The target was a GlxA family transcriptional regulator with an amidase domain, from Burkholderiaceae.

Target sequence: MIAIQQYMLDNLAVEHTLASLAERAHMSARNMTRLFSKECGIRPTLFLNNARIDAARRYLESTDLPLRDIARWCGFDGTDGLRRTFQRRLQINPADYRSRFRSADSPDRRQDVVAHAR

Starting minibinder sequence: SNFLNNVPSRQLQKLLVEYIRKYKKYMSEEDKKLLEKLRKAAEDPEKRQEAMDELFRLARKLRRKEREEKAKQ

Here is the predicted structure of the unmutated complex.
Amino acid sequence: MIAIQQYMLDNLAVEHTLASLAERAHMSARNMTRLFSKECGIRPTLFLNNARIDAARRYLESTDLPLRDIARWCGFDGTDGLRRTFQRRLQINPADYRSRFRSADSPDRRQDVVAHAR
Amino acid sequence: SNFLNNVPSRQLQKLLVEYIRKYKKYMSEEDKKLLEKLRKAAEDPEKRQEAMDELFRLARKLRRKEREEKAKQ
Repeated sequence: MIAIQQYMLDNLAVEHTLASLAERAHMSARNMTRLFSKECGIRPTLFLNNARIDAARRYLESTDLPLRDIARWCGFDGTDGLRRTFQRRLQINPADYRSRFRSADSPDRRQDVVAHAR
Repeated sequence: SNFLNNVPSRQLQKLLVEYIRKYKKYMSEEDKKLLEKLRKAAEDPEKRQEAMDELFRLARKLRRKEREEKAKQ
């Protein structure tokens, strides 16, 4: 399952389904999901969402890139998709998140926020 | 979960390098050499995570320099 993890990480903006990931792994969706969960500790879809959120957080903290660009490159369904996922997972909208970190450069804070948002 | 330790995609690396290059006029010669070193290191999957961490730090440094220069004007 490391190859499937790496494939998702290298292709965050690609639409992945359990079916497409299972086809790449040359197994059924049920077997791929079971194996992935056993080896990685979480389901494939949650792994992908976590990776997308992590990438978006880093760009929000470190750059002035527009939310639209961050959403597109990280694989969210537009700015609305990014906002909904941030609100659901982190209980904050992306613009407010960026505002809090713009002058602080507080990388260790990301670990605490991510751990509690799941 | 290892969110913060995930290897970033090659597409995200390219975007970050392009973003940093927009701050060229605030880069010292040492910053320019560091950017090129990190860009090359990030092409290697085994070194990509550490290189990307350093690229994000460089981006923050340059943005801070820009804000300071604009505050003088």

Every structure and binding outcome described here came from prediction, and none from measurement.

The first mutant combined S1D and L16N. Binder S1 had no lasting contact with the target, while L16, in helix 2, lay against target Y59. Under these replacements, the predicted affinity moved downward, and the starting sequence remained the working design. No reliable bound arrangement emerged. A polar amide was probably a poor substitute for leucine beside an aromatic ring, although its effect could not be separated from that of S1D.

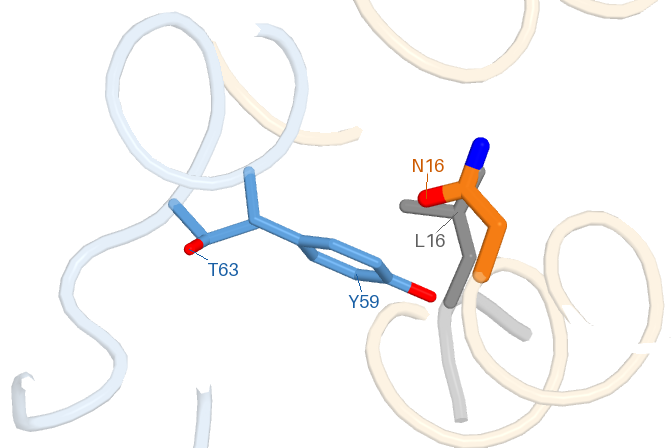
L16N beside target Y59 and T63, with the old side chain in gray, the new one in orange and target residues in blue. These views use one predicted model apiece and draw its polar contacts as dashes; only those that persist from model to model count as bonds in the text.

E18Y and K72A altered binder residues in helices 2 and 4, neither of which held a steady contact. This mutant's modelled engagement with the target likely intensified, and it became the working design. The new side chains found no steady partners either, although binder L12 now met the target's own L12. The contacts did not clearly explain the gain or show which replacement mattered.

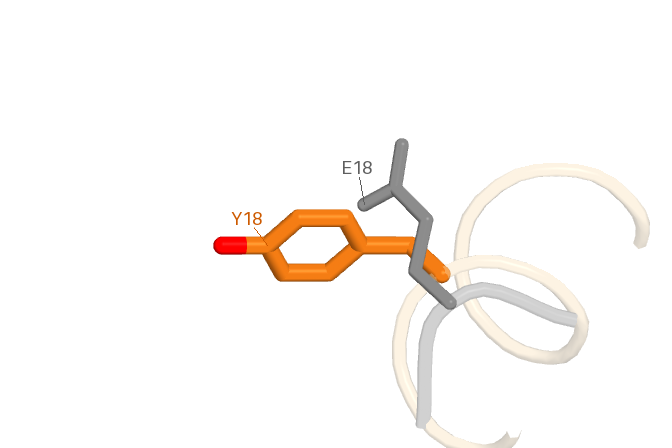
E18Y, with no target residue near enough to be drawn.

V7S, K14A and F56L were introduced together. Binder V7, in a loop, grazed target L9, K14 had no regular partner, and F56, in helix 4, rested against target R58, Y59 and S62. For this mutant, predicted binding was much lower. The binder could not be placed with confidence. Suspicion fell on the loss of F56, the most closely engaged of the original residues.

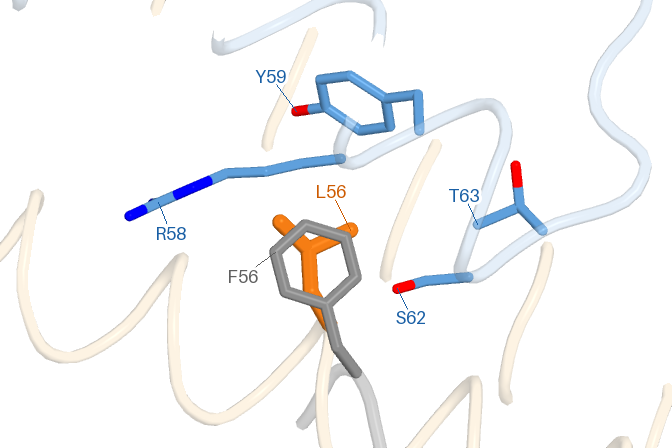
F56L with target R58, Y59, S62 and T63.

F56L was then made alone, removing the same ring from beside target R58, Y59 and S62. Relative to the working design, it greatly weakened the computed association, again leaving no dependable complex. This replacement was therefore sufficient for a large loss. Leucine is also hydrophobic, so the site probably depended on the size and flat face of phenylalanine, which can lie against both arginine and tyrosine.

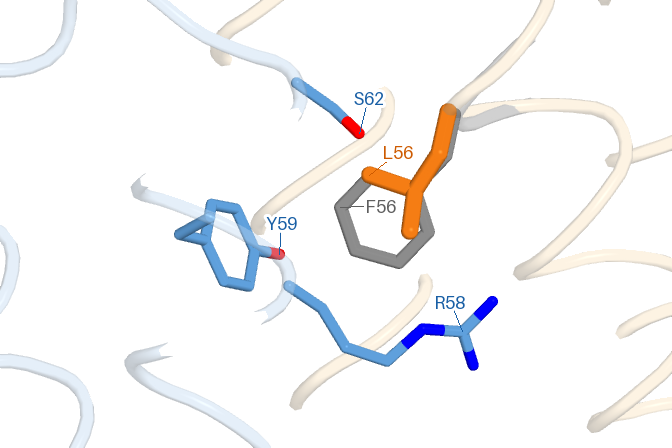
F56L, laid onto the earlier design's pose, with target R58, Y59 and S62.

The next mutant carried S9N, Y19W and A59S. Binder S9, in the loop, touched target D10, and A59, in helix 4, brushed target S62. Y19, in helix 2, lay across target T63, D64 and L65 and hydrogen-bonded to the D64 backbone. Under these replacements, the expected affinity fell steeply, and no convincing binding mode remained. Tryptophan is bulkier than tyrosine and lacks its hydroxyl, so it may have spoiled both fit and hydrogen bond, though the other replacements could have contributed.

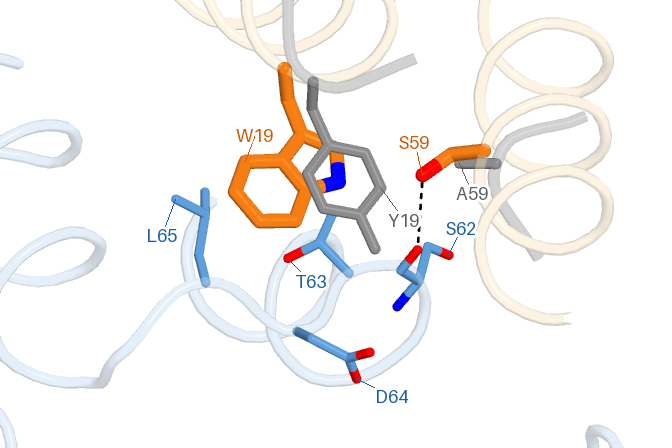
Y19W and A59S with target S62, T63, D64 and L65.

A59L enlarged the binder alanine that lightly touched target S62. The mutant's engagement was predicted to fade sharply, and its position on the target became uncertain. Position 59 lay about one helical turn from F56, where there was probably too little room for leucine between helix 4 and the target.

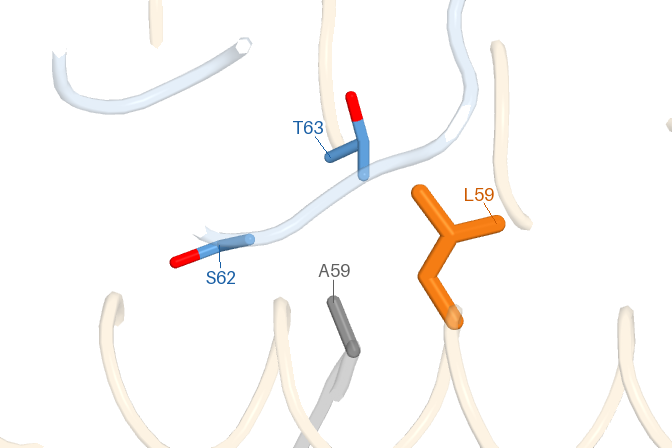
A59L with target S62 and T63.

N6F and S9M replaced binder N6, which grazed target L9 from helix 1, and S9, which leaned on target D10. For this pair, computed binding was lower. The binder shifted: F6 reached target V14, and M9 met target L9 and D10, forming a backbone-to-backbone hydrogen bond with the latter. Meanwhile, binder L16 lost its backbone hydrogen bond to target Y59, and binder R63 its packing against target D64. The new peripheral contacts apparently did not repay those losses.

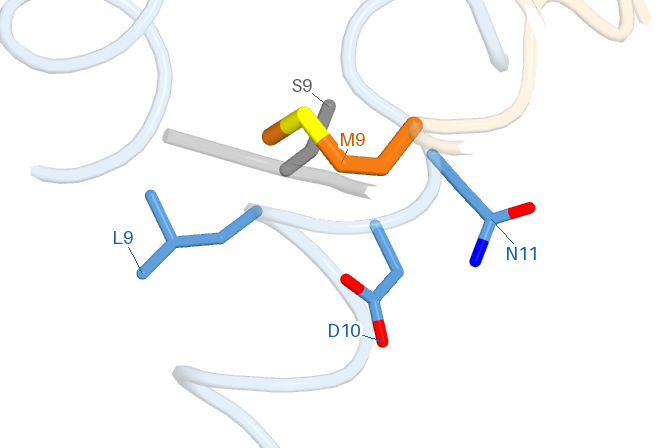
S9M with target L9, D10 and N11.

V7S, made alone, exchanged the loop valine that skimmed target L9 for a small polar residue. Relative to the working design, it weakened the predicted association. In a shifted complex, S7 only brushed target D10 and N11, and hydrogen bonds disappeared between binder Y23 and target D64 and between binder R63 and the backbone of target T63. In this sequence context, valine may have helped set the binder's orientation.

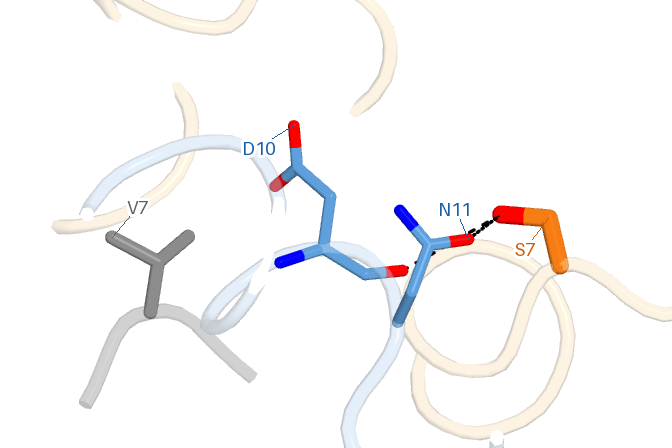
V7S with target D10 and N11, the old binder laid onto the new pose.

L12P and L15I both fell in helix 2. Binder L12 nestled among target L12, Y59 and W73 and made a backbone hydrogen bond to Y59, while binder L15 met target Y59, L65 and W73. Under these replacements, the modelled affinity dropped a long way, and no trustworthy complex was found. Proline lacks a backbone amide hydrogen and isoleucine branches close to the main chain, so either could have distorted the helix where it covered this hydrophobic patch.

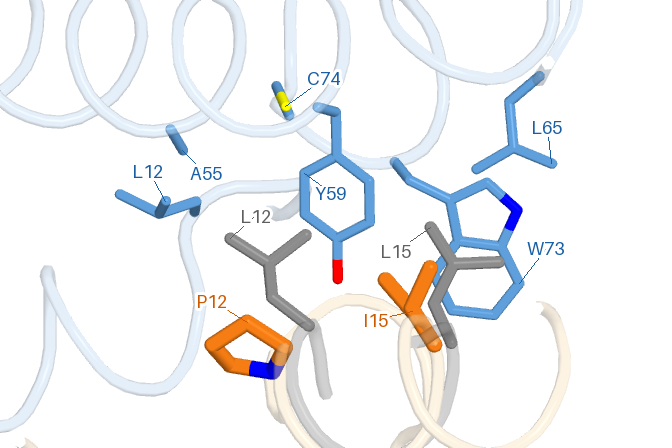
L12P and L15I, laid onto the earlier design's pose, with target L12, A55, Y59, L65, W73 and C74.

A59L returned alongside R64A. Binder A59 sat at the edge of contact with target S62, and R64, further along helix 4, had no steady partner in the working design. This mutant's computed engagement likely faded a great deal, with no well-defined placement. Crowding by L59 was a plausible cause, since that replacement had produced a large loss by itself.

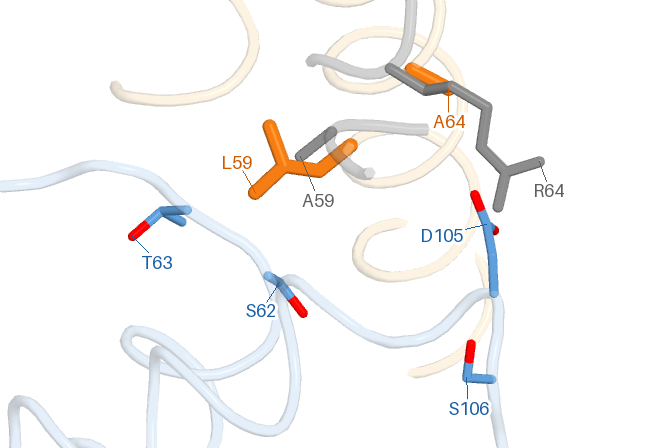
A59L and R64A with target S62, T63, D105 and S106.

N6L was paired with L16F. Binder N6 made only glancing contact with target L9, whereas L16 both packed against target Y59 and formed a backbone hydrogen bond to it. For this mutant, expected binding was far lower, and the mode of binding was unresolved. Phenylalanine may have been too large for the space beside Y59, although N6L could have shared responsibility.

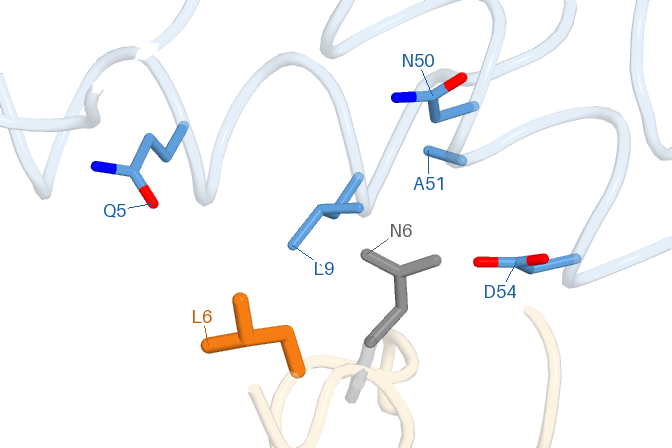
N6L with target Q5, L9, N50, A51 and D54.

Q49H, R63M and R67K all lay in helix 4. Binder Q49 had no lasting contact, and R63 lay against target T63 and D64, hydrogen-bonding to the T63 backbone. Both R63 and R67 were near the like-charged target R102. Relative to the working design, the replacements weakened the modelled association, and no reliable contacts could be assigned. Methionine could not reproduce arginine's polar interactions, which perhaps outweighed any relief of repulsion, but its effect was not isolated.

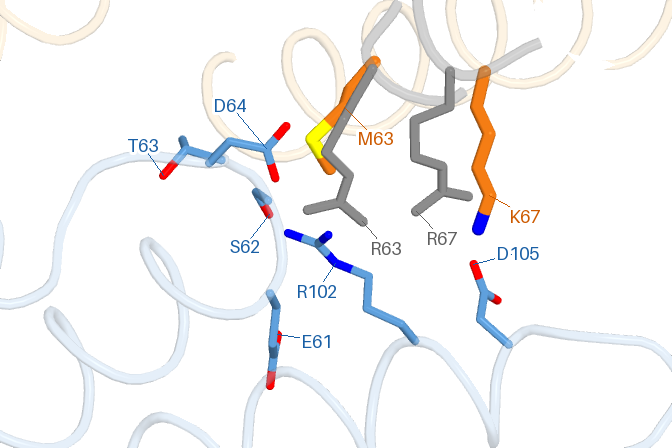
R63M and R67K with target E61, S62, T63, D64, R102 and D105.

Another mutant brought together V7S, Q11N and Q49H. In the binder loop, V7 grazed target L9, and Q11 brushed target D10, N11, A13 and W73; binder Q49 had no regular partner. Under these replacements, the predicted affinity moved upward, and the mutant became the working design.

The binder settled differently, with S7 against target W73, its N11 lightly touching target D10 and W73, and H49 just reaching target R58. Binder L4 also gained W73, and binder R10 met target A13 while approaching the like-charged R72. Binder S9 left target D10, R63 lost its hydrogen bond to target T63, and E66 moved away from the acidic target D64. Better coverage of the W73 ring was a plausible source of the gain. Because V7S alone had been unfavorable, its effect seemed to depend on the accompanying replacements.

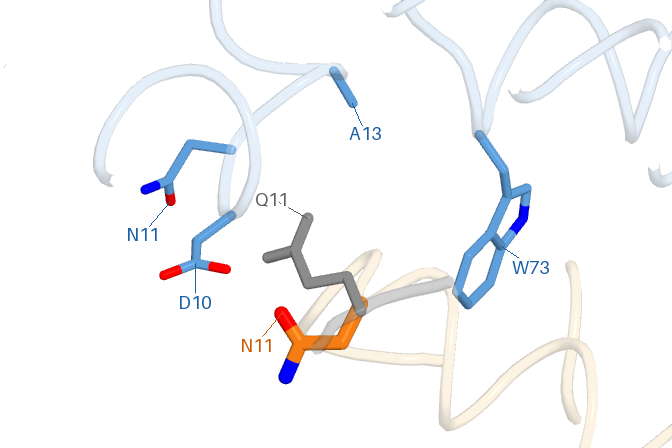
Q11N with target D10, N11, A13 and W73.

L16I substituted an isomer for the binder leucine that held target Y59 through packing and a backbone hydrogen bond. The mutant's engagement was predicted to fade markedly. I16 merely grazed target T63, and the binder moved. Its N11 and R63 gained packing against target W73 and R102, respectively, but L4 and S7 lost theirs against W73, and R10 left target A13. The site apparently distinguished side-chain shape even when size and hydrophobicity were conserved.

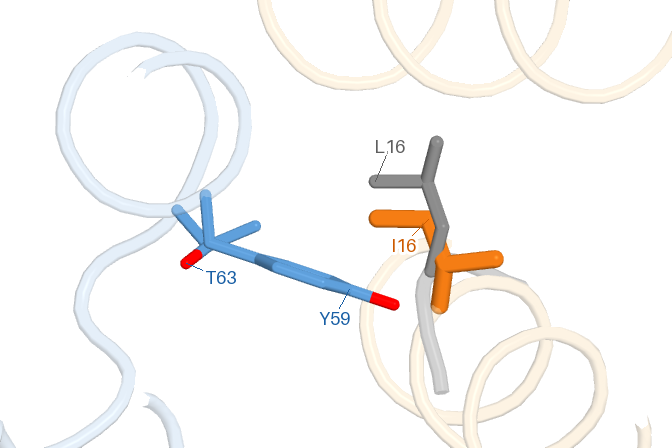
L16I with target Y59 and T63.

L4F, P45E and F56M followed. Binder L4, in helix 1, touched target W73 and made a backbone hydrogen bond to target R72. In helix 4, P45 skimmed target Q6 and D10, and F56 still rested on target R58, Y59 and S62. For this combination, computed binding was much lower, with no credible docked arrangement. Loss of the ring at position 56 offered an explanation consistent with F56L, without excluding effects from the other replacements.

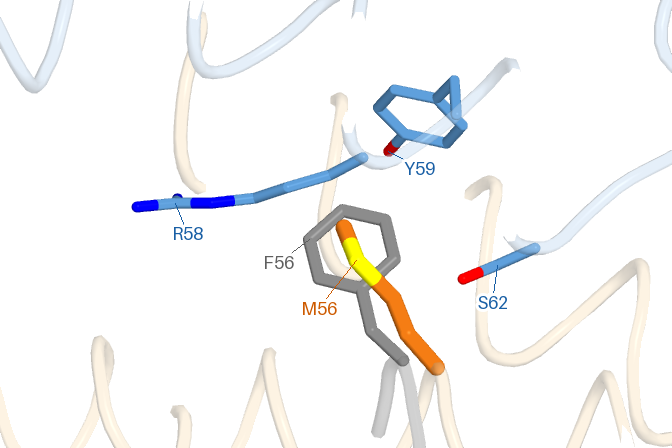
F56M with target R58, Y59 and S62.

S7T and R60I changed the loop serine that lay against target W73 and a helix 4 arginine that touched and hydrogen-bonded to target S62. Relative to the working design, they greatly weakened the expected association. T7 had no steady contact, I60 kept the packing against S62 without the hydrogen bond, and binder R10 withdrew from target R72 and W73. A disturbed loop, the absence of a side-chain donor at position 60, or both could have been responsible.

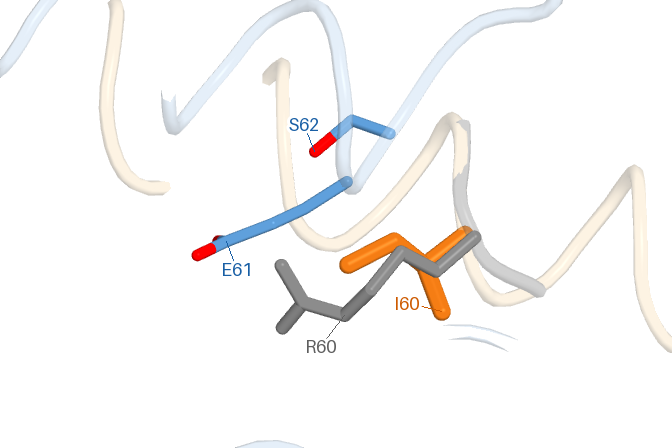
R60I with target E61 and S62.

Y23K replaced a helix 2 tyrosine that by then only brushed target D64. Under Y23K, the predicted affinity rose substantially, and the mutant became the working design. K23 also made only light contact with D64, and the one addition elsewhere was an approach of binder E66 to that same like-charged residue. These contacts did not explain so large a gain. Longer-range attraction between lysine and the aspartate was one possibility.

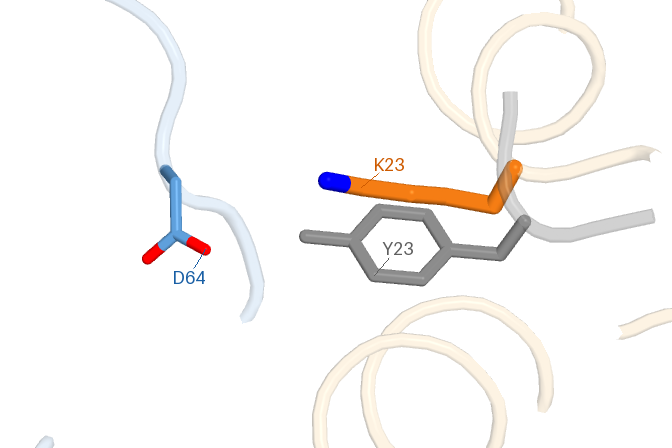
Y23K with target D64.

L16D was combined with P45T. Binder L16 still lay against target Y59 with its backbone hydrogen bond, whereas P45 now had no steady partner. This mutant's modelled engagement likely faded severely, and the working design was kept. In the displaced binder, D16 had no lasting contact, F3 and L4 lost target W73, and L4 also lost target D69. Binder T45 reached target Q6, Y18 met target W73, and R63 regained its hydrogen bond to the backbone of target T63. A carboxylate is costly to bury beside an aromatic ring, making L16D the likelier cause.

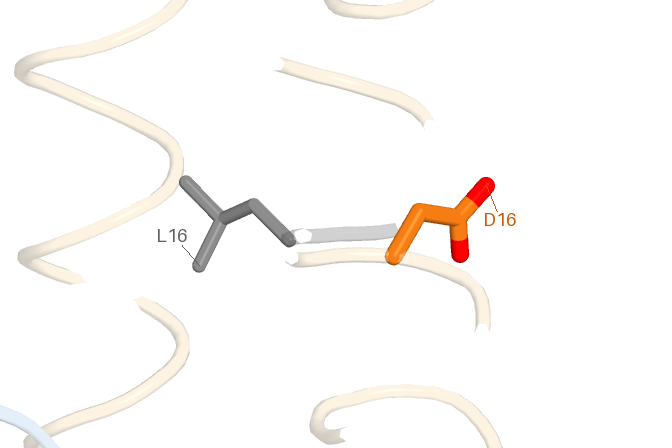
L16D, the old binder laid onto the new pose, with no target residue near enough to be drawn.

The best design overall carried V7S, Q11N, E18Y, Y23K, Q49H and K72A. Its interface was modelled with confidence, and its predicted binding was far better than that of the starting design.

Final sequence: SNFLNNSPSRNLQKLLVYYIRKKKKYMSEEDKKLLEKLRKAAEDPEKRHEAMDELFRLARKLRRKEREEKAAQ

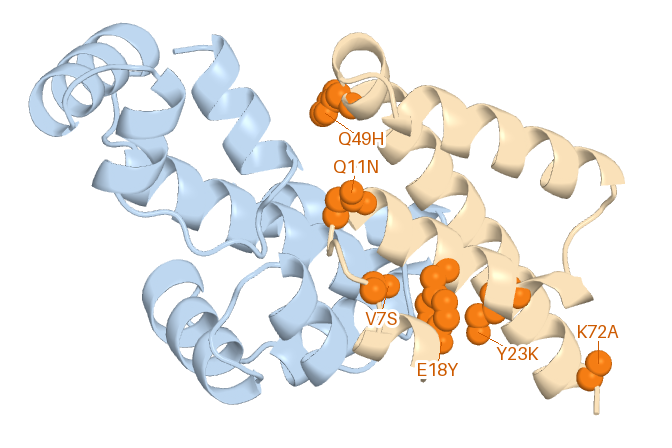
The whole final complex, with the target in pale blue, the binder in pale orange and side chains that differ from the start as orange spheres.

The predictions favored a binder that covered target Y59, L65 and W73 with leucines at positions 12, 15 and 16, set F56 against target R58, Y59 and S62, and laid Y19 along target T63 to L65 with a hydrogen bond to the backbone. Binder F3, L4, S7, R10 and K14 completed the enclosure of W73. Around this core, the favored side chains were charged: binder R48 paired with target D10, D53 with target R58, R63 with target D105, and R67 with target D64 and D105, while R60 hydrogen-bonded to target S62. Lysine at position 23, near target D64, was the only replacement shown to help by itself.

The clearest things to avoid were leucine in place of the ring at position 56, bulk at position 59, and departure from leucine at position 16, even to isoleucine. Mutants with proline at 12, tryptophan at 19 or nonpolar residues at 60 or 63 also fared poorly, though each carried other replacements. Predicted binding improved when the core side chains were preserved and positions at the margins of the interface were changed.